The target is a T9SS type B sorting domain-containing protein from Flavobacteriaceae.

Target sequence: MVVEDENGCTAEAQINMEFIDIEIPNFFTPNDDGDNDTWVPENLEGFPRARVEVFDRYGRIITQFGHKGEWDGTYNGSLLPTGDYWYTITLDGGRQFVGNVTLYR

Starting nanobody, numbered sequentially along the chain: EVQLVESGGGLVQAGESLRLSCAASGSTIIDEAVGWYRQPPGKQREGVAAIMPNGLELYAESVKGRFAISKANAKNTVYLQMNSLRPEDTAVYYCKVEIDRREYWGQGTQVTVSS

Here is the predicted structure of the unmutated complex.
Amino acid sequence: MVVEDENGCTAEAQINMEFIDIEIPNFFTPNDDGDNDTWVPENLEGFPRARVEVFDRYGRIITQFGHKGEWDGTYNGSLLPTGDYWYTITLDGGRQFVGNVTLYR
Amino acid sequence: EVQLVESGGGLVQAGESLRLSCAASGSTIIDEAVGWYRQPPGKQREGVAAIMPNGLELYAESVKGRFAISKANAKNTVYLQMNSLRPEDTAVYYCKVEIDRREYWGQGTQVTVSS
């Protein structure tokens, strides 16, 4: 059962859905201080079939995750060094983004 | 000092091709991950393609099948072949590399595709 007013929620939700897209952070600082400790595109959870892949500077796969996942800057439990890591993000409907994210330690 | 210089941009009609070049001096880029990015008018910069040292090529979906990234080892240059250009490909195109934990960007080359 819907617990919110359809008119108010629908209007605001339609506006938000028209403008809610992922936002891709270009860095993170996995130092366990509570800020930017993981990397995940913002609003990724709104895309149930999303797939994220992260590669190191040599092109080797580091991690992959879906819409509820994130990356903590490790590979097989080992801390990865400061530097650029490359990604693909594939969303519903086949949209795919590529780029890099900087890990700072 | 490391410098990257993009070239090959210009004004073309939809459906035509351009080849962009990213020539590096001051360090080799052939053994590095190299990316192409673009900034369309009034929009944020977005990733277009990348080539990794192990040969992996990454492409944004909007350019897959139309653009091809490659490198010329002897010229210390990375290329972006852009085929079947569309007006939405209009942007300033930049190349980027990380060397010794520092990012280097070129100054950009304008690509304008008229309908």

Nothing here is measured in a lab: both the structures and the effect of each mutation are computed predictions.

What do Val34Pro and Asn54Ser in the binder do to its predicted affinity for the target?

Result: They lower it sharply, and the starting design remains the template, the best design so far. Binder Asn54 in CDR2 hydrogen-bonds to the backbone of target Tyr58 and Gly59, while Val34 in CDR1 only grazes target Trp86. The mutant cannot be placed reliably. Serine may lose those bonds, or proline may distort the fold.

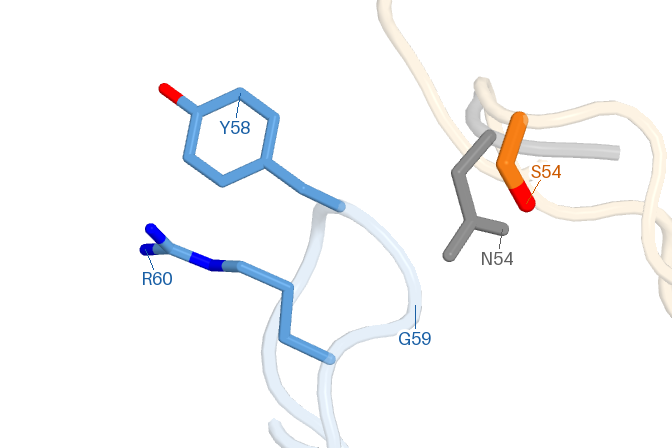
Asn54Ser, overlaid on the template's pose, with the old side chain gray, the new one orange, and target Tyr58, Gly59 and Arg60 blue. The close-ups each come from a single predicted structure, whose polar contacts are dashed; a bond that most other predictions lack is treated as absent in the text.

Would Arg101Tyr make the binder hold the target more firmly?

Result: No, the predicted hold is weaker. This CDR3 arginine just brushes target Thr82, and tyrosine brushes both Thr82 and Gly83. Such faint contacts do not explain the loss.

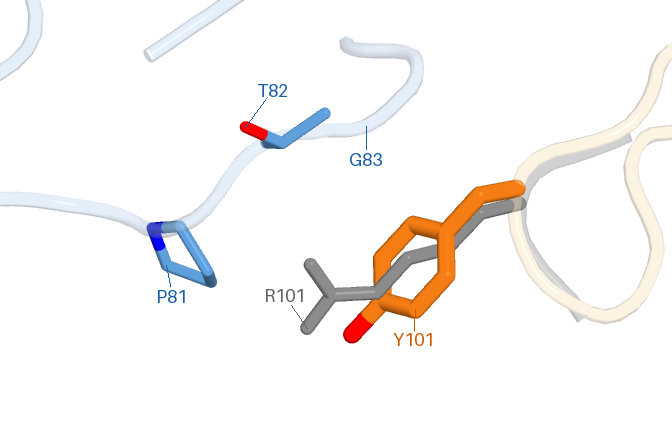
Arg101Tyr beside target Pro81, Thr82 and Gly83.

Is the mutant with Leu58Val and Tyr59Met a better binder than the template?

Result: No, it is predicted to be much poorer. In CDR2, Leu58 rests against target Phe55, Thr88 and Val98, while Tyr59 skims target Gln96 and Val98. No convincing complex emerges for the mutant. Valine may be too short for that patch, though either mutation could be responsible.

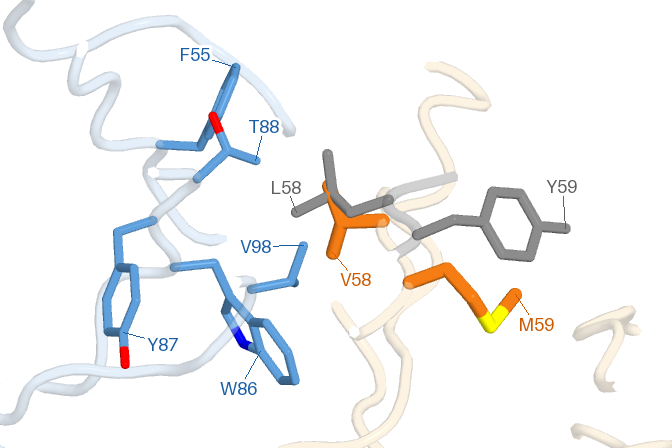
Leu58Val and Tyr59Met near target Phe55, Thr88 and Val98.

Is Leu58Phe a neutral change as far as binding goes?

Result: No, it is predicted to be very harmful. Leucine fits against target Phe55, Thr88 and Val98, but with phenylalanine the binder's position becomes uncertain. Both residues are hydrophobic, so the ring's size or shape is the likely problem.

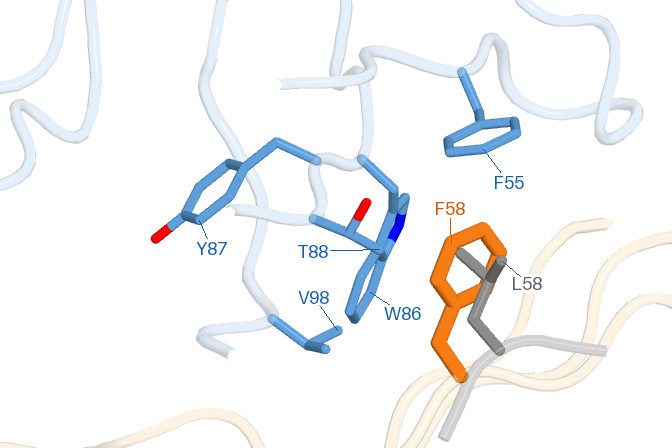
Leu58Phe with target Phe55, Trp86, Thr88 and Val98.

How do Leu56Ser and Glu98Lys affect predicted affinity?

Result: They lower it greatly. Binder Leu56 lies against target Phe55 and Gly59. Glu98 in CDR3 contacts target Gly83 and Asp84, hydrogen-bonding to the latter's backbone. Losing either set of contacts could matter, but there is no dependable model of the mutant complex to inspect.

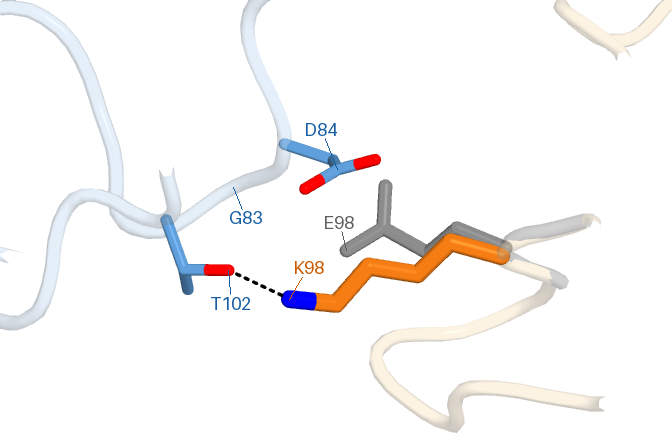
Glu98Lys near target Gly83, Asp84 and Thr102.

With Arg101Lys, would the binder grip more firmly?

Result: No, it is expected to grip about as firmly as before, and the template stays. Lysine keeps the positive charge and the glancing contact with target Thr82. Binder Asn54 stops packing against target Tyr58, at no apparent cost.

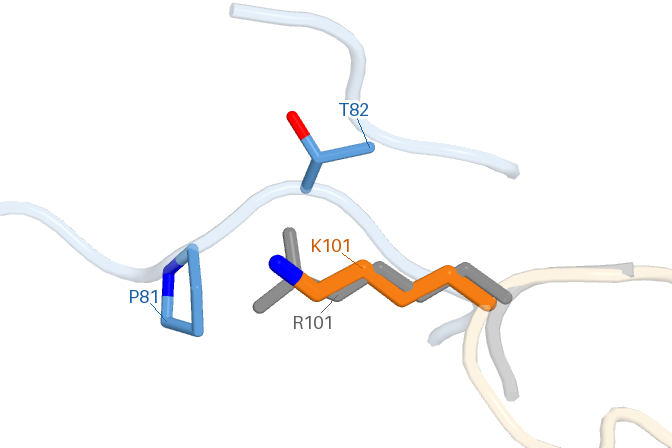
Arg101Lys beside target Pro81 and Thr82.

Does Pro53Val make a better binder than the template?

Result: Yes, it is predicted to bind better, and it becomes the template. Both residues lean from CDR2 onto target Arg57 and Tyr58, but valine adds a backbone-to-backbone hydrogen bond with Arg57. Proline has no amide hydrogen to donate, which plausibly explains the gain. Nearby, the backbone of binder Asp31 gains a bond to target Arg57, while binder Asn54 loses its bond to target Gly59.

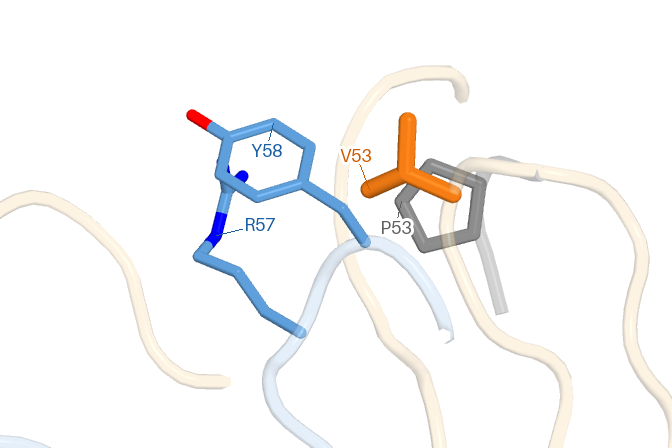
Pro53Val against target Arg57 and Tyr58.

Is the pair Glu32His and Val34Phe neutral for binding?

Result: No, it is predicted to help, and both CDR1 mutations join Val53 in the template. Histidine gives up glutamate's salt bridge with target Arg57 for a faint touch, and phenylalanine, like valine, hardly reaches target Trp86. The contacts do not account for the improvement.

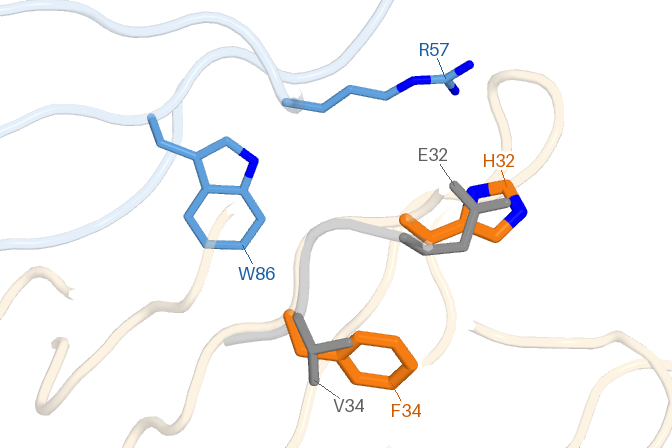
Glu32His and Val34Phe with target Arg57 and Trp86.

What does Glu98Arg do to predicted affinity?

Result: It leaves it about unchanged, so Glu98 stays. Glutamate bonds to the backbone of target Asp84 despite their like charges. Arginine instead forms a salt bridge with Asp84 and a hydrogen bond with target Thr102. However, binder Glu103 loses its packing against Asp84, as does binder Glu61 against target Arg95, so gains and losses may cancel.

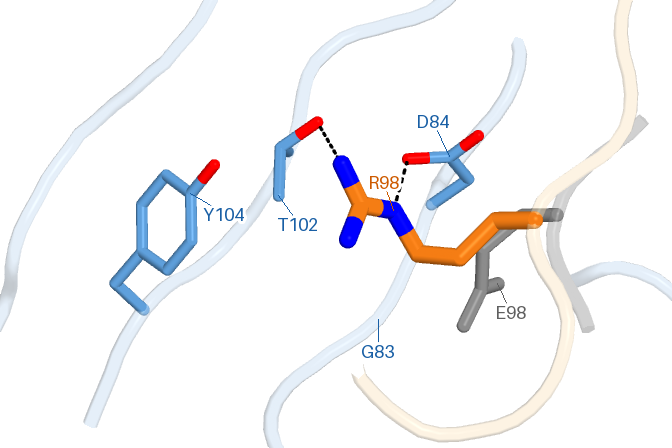
Glu98Arg among target Gly83, Asp84, Thr102 and Tyr104.

Would the binder hold on more tightly with Leu58Pro?

Result: No, the modelled hold is looser. Proline still meets target Thr88 and Val98 but loses leucine's contact with Phe55, suggesting that covering the whole patch matters.

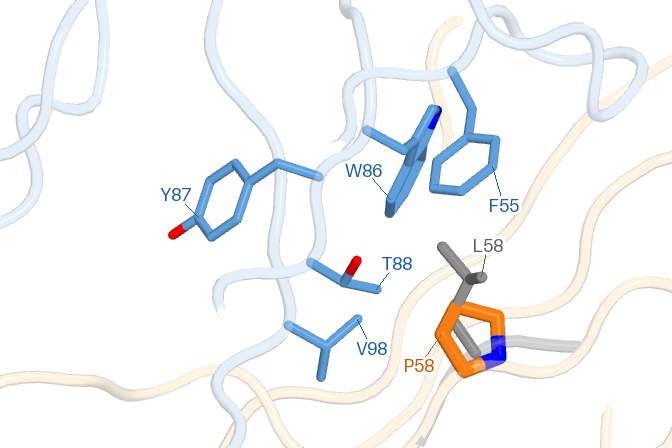
Leu58Pro facing target Phe55, Thr88 and Val98.

Is the Phe34Val mutant a better binder than the template?

Result: No, it is predicted to be poorer. This reversal keeps His32, so it shows that Phe34 itself contributes. Neither side chain makes much contact with target Trp86. Perhaps the larger one helps by supporting the binder's own loops.

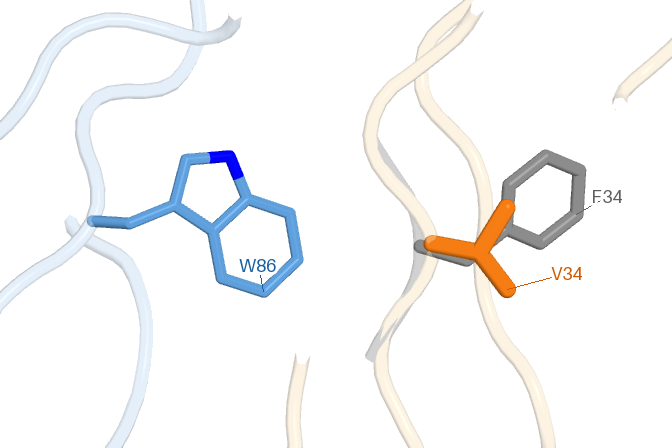
Phe34Val near target Trp86.

Are Met52Asp and Asn54Gln together a neutral change?

Result: No, they are predicted to damage binding badly. Binder Met52 nestles against target Arg57, Gly59 and Trp86, and binder Asn54 bonds to the backbone of target Tyr58. The mutant has no trustworthy bound position. Burying aspartate's charge could be costly, and glutamine may be too long to keep asparagine's bonding geometry.

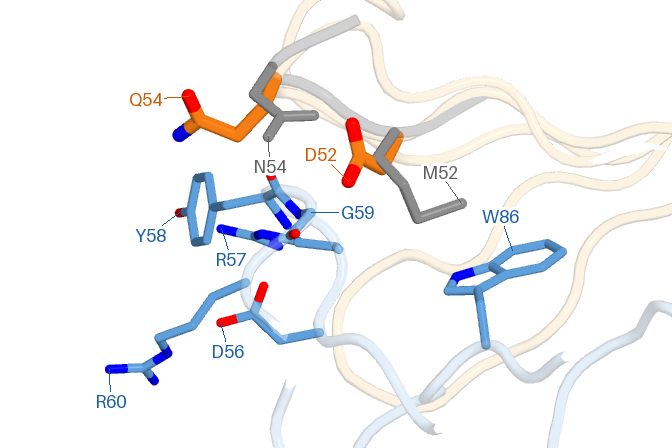
Met52Asp and Asn54Gln, overlaid on the template's pose, with target Arg57, Tyr58, Gly59 and Trp86.

What happens to predicted affinity with Val53Trp and Arg101Asn?

Result: It falls steeply. Tryptophan keeps the backbone bond to target Arg57 and the contact with Tyr58, but no longer packs against Arg57. Binder Arg101 rests on target Thr82 in this template, whereas asparagine only grazes it. Target Gln96 also trades a hydrogen bond from binder Tyr59 for one from binder Lys64. Neither mutation can be blamed alone.

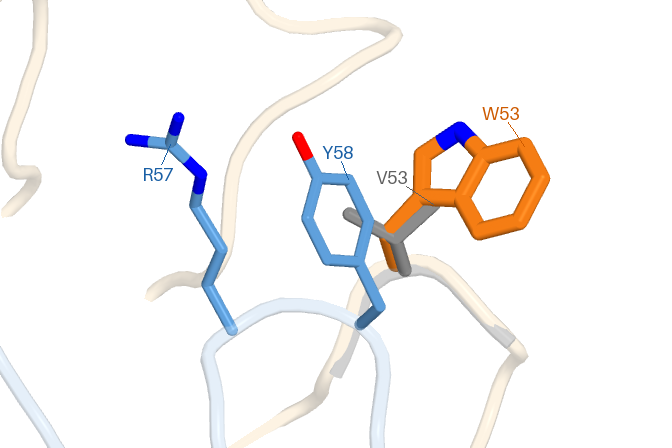
Val53Trp beside target Arg57 and Tyr58.

Would His32Trp and Met52Ile give a firmer hold?

Result: No, the predicted hold is far weaker, with no reliable arrangement of the complex. Binder His32 scarcely meets target Arg57, while Met52 spans target Arg57, Gly59 and Trp86. Branched isoleucine may not fit where flexible methionine does, though the bulky tryptophan could also interfere.

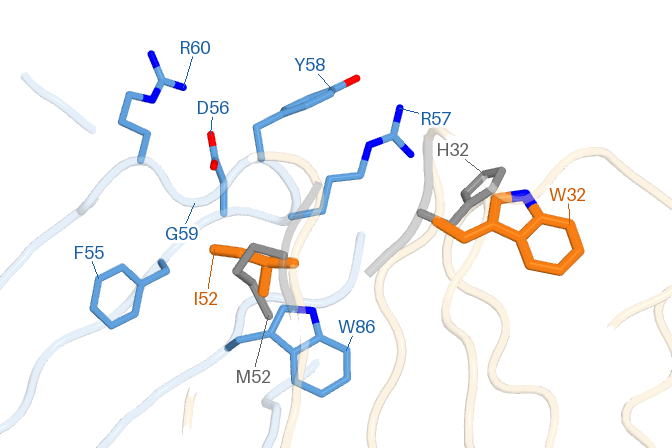
Met52Ile and His32Trp, overlaid on the template's pose, near target Arg57, Gly59 and Trp86.

Does Val53Pro give a better binder than the template?

Result: No, it is predicted to be far poorer. Restoring proline removes the backbone bond to target Arg57, and neither binder position 53 nor Ala33 packs against that arginine any longer. Binder Asn54 regains its bond to target Gly59, apparently too little to compensate. The loss exceeds the earlier gain, perhaps because binder Glu32 is no longer there to hold Arg57.

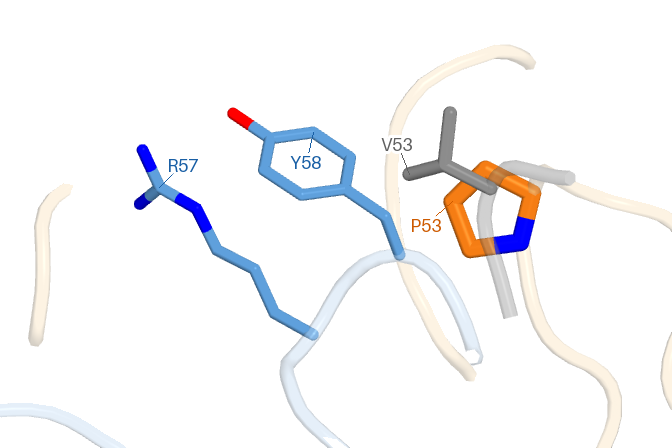
Val53Pro with target Arg57 and Tyr58.

Is combining Leu58Val with Glu103Phe neutral for binding?

Result: No, it is predicted to be strongly detrimental. Valine keeps contact with target Thr88 and Val98 but misses Phe55. In CDR3, phenylalanine lies against target Asp84, Thr102 and Tyr104 but cannot make glutamate's hydrogen bonds to target Asn100 and Thr102. Both losses may contribute.

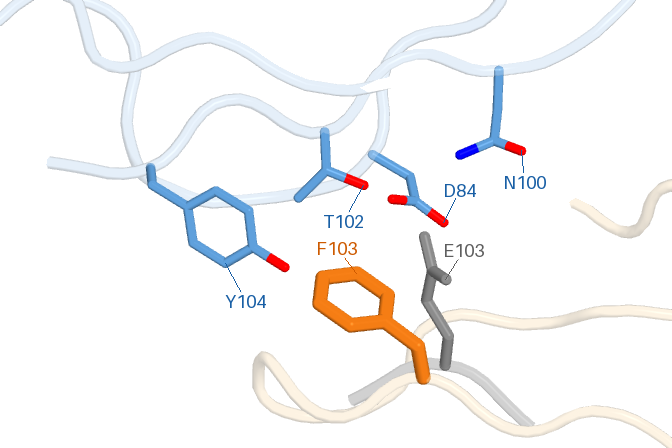
Glu103Phe among target Asp84, Asn100, Thr102 and Tyr104.

What do Val53Leu and Glu98Lys do to predicted affinity?

Result: They lower it greatly. Leucine preserves valine's contacts with target Arg57 and Tyr58. Lysine swaps the bond to target Asp84's backbone for one to target Thr102, and binder Lys96 loses its salt bridge with Asp84. That hints at trouble in CDR3, but lysine is never tested alone, and arginine's neutral result argues against positive charge as the sole cause.

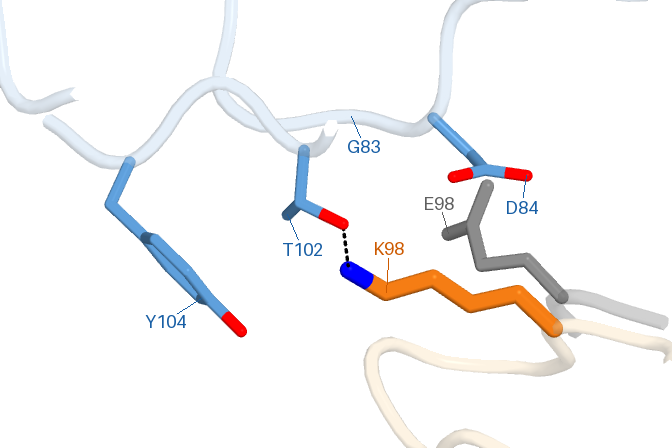
Glu98Lys with target Gly83, Asp84, Thr102 and Tyr104.

Would Glu103Tyr tighten the binder's grip?

Result: No, the computed grip is much weaker. Tyrosine only skims target Asp84, Thr102 and Tyr104, and the hydrogen bonds to target Asn100 and Thr102 disappear. Those bonds seem to outweigh any repulsion between glutamate and Asp84.

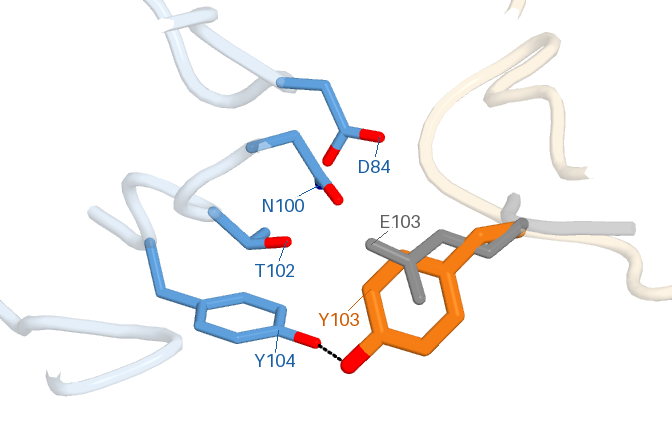
Glu103Tyr near target Asp84, Asn100, Thr102 and Tyr104.

The best design overall carries Glu32His, Val34Phe and Pro53Val. It is predicted to bind far better than the starting nanobody, and its interface is modelled with confidence.

Final sequence: EVQLVESGGGLVQAGESLRLSCAASGSTIIDHAFGWYRQPPGKQREGVAAIMVNGLELYAESVKGRFAISKANAKNTVYLQMNSLRPEDTAVYYCKVEIDRREYWGQGTQVTVSS

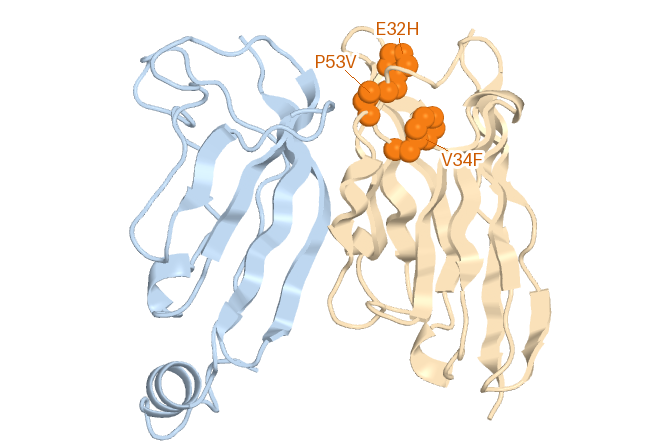
The final complex, with the target pale blue, the binder pale orange, and the side chains changed by Glu32His, Val34Phe and Pro53Val as orange spheres.

So what does this target want? Along its Arg57 to Gly59 loop, the predictions favor backbone pairing with binder Val53 and Asn54, with Met52 reaching across to target Trp86. On the neighboring strands they favor leucine at binder position 58, covering target Phe55, Thr88 and Val98. They also prefer phenylalanine to valine at binder position 34, despite its minimal contact.

Around target Asp84, Asn100 and Thr102, they favor polar partners: binder Lys96 for a salt bridge, Glu103 for hydrogen bonds, and either glutamate or arginine at 98. Binder framework residues Tyr37 and Glu61 bond to target Asn100 and Gln96 respectively, though no mutant tests them.

In the binder, the predictions argue against proline at 53, proline or phenylalanine at 58, tyrosine at 101 and aromatic rings at 103. Replacing Met52, Asn54 or Leu56, enlarging Val53 or putting lysine at 98 also looks risky, although that evidence comes only from paired mutations.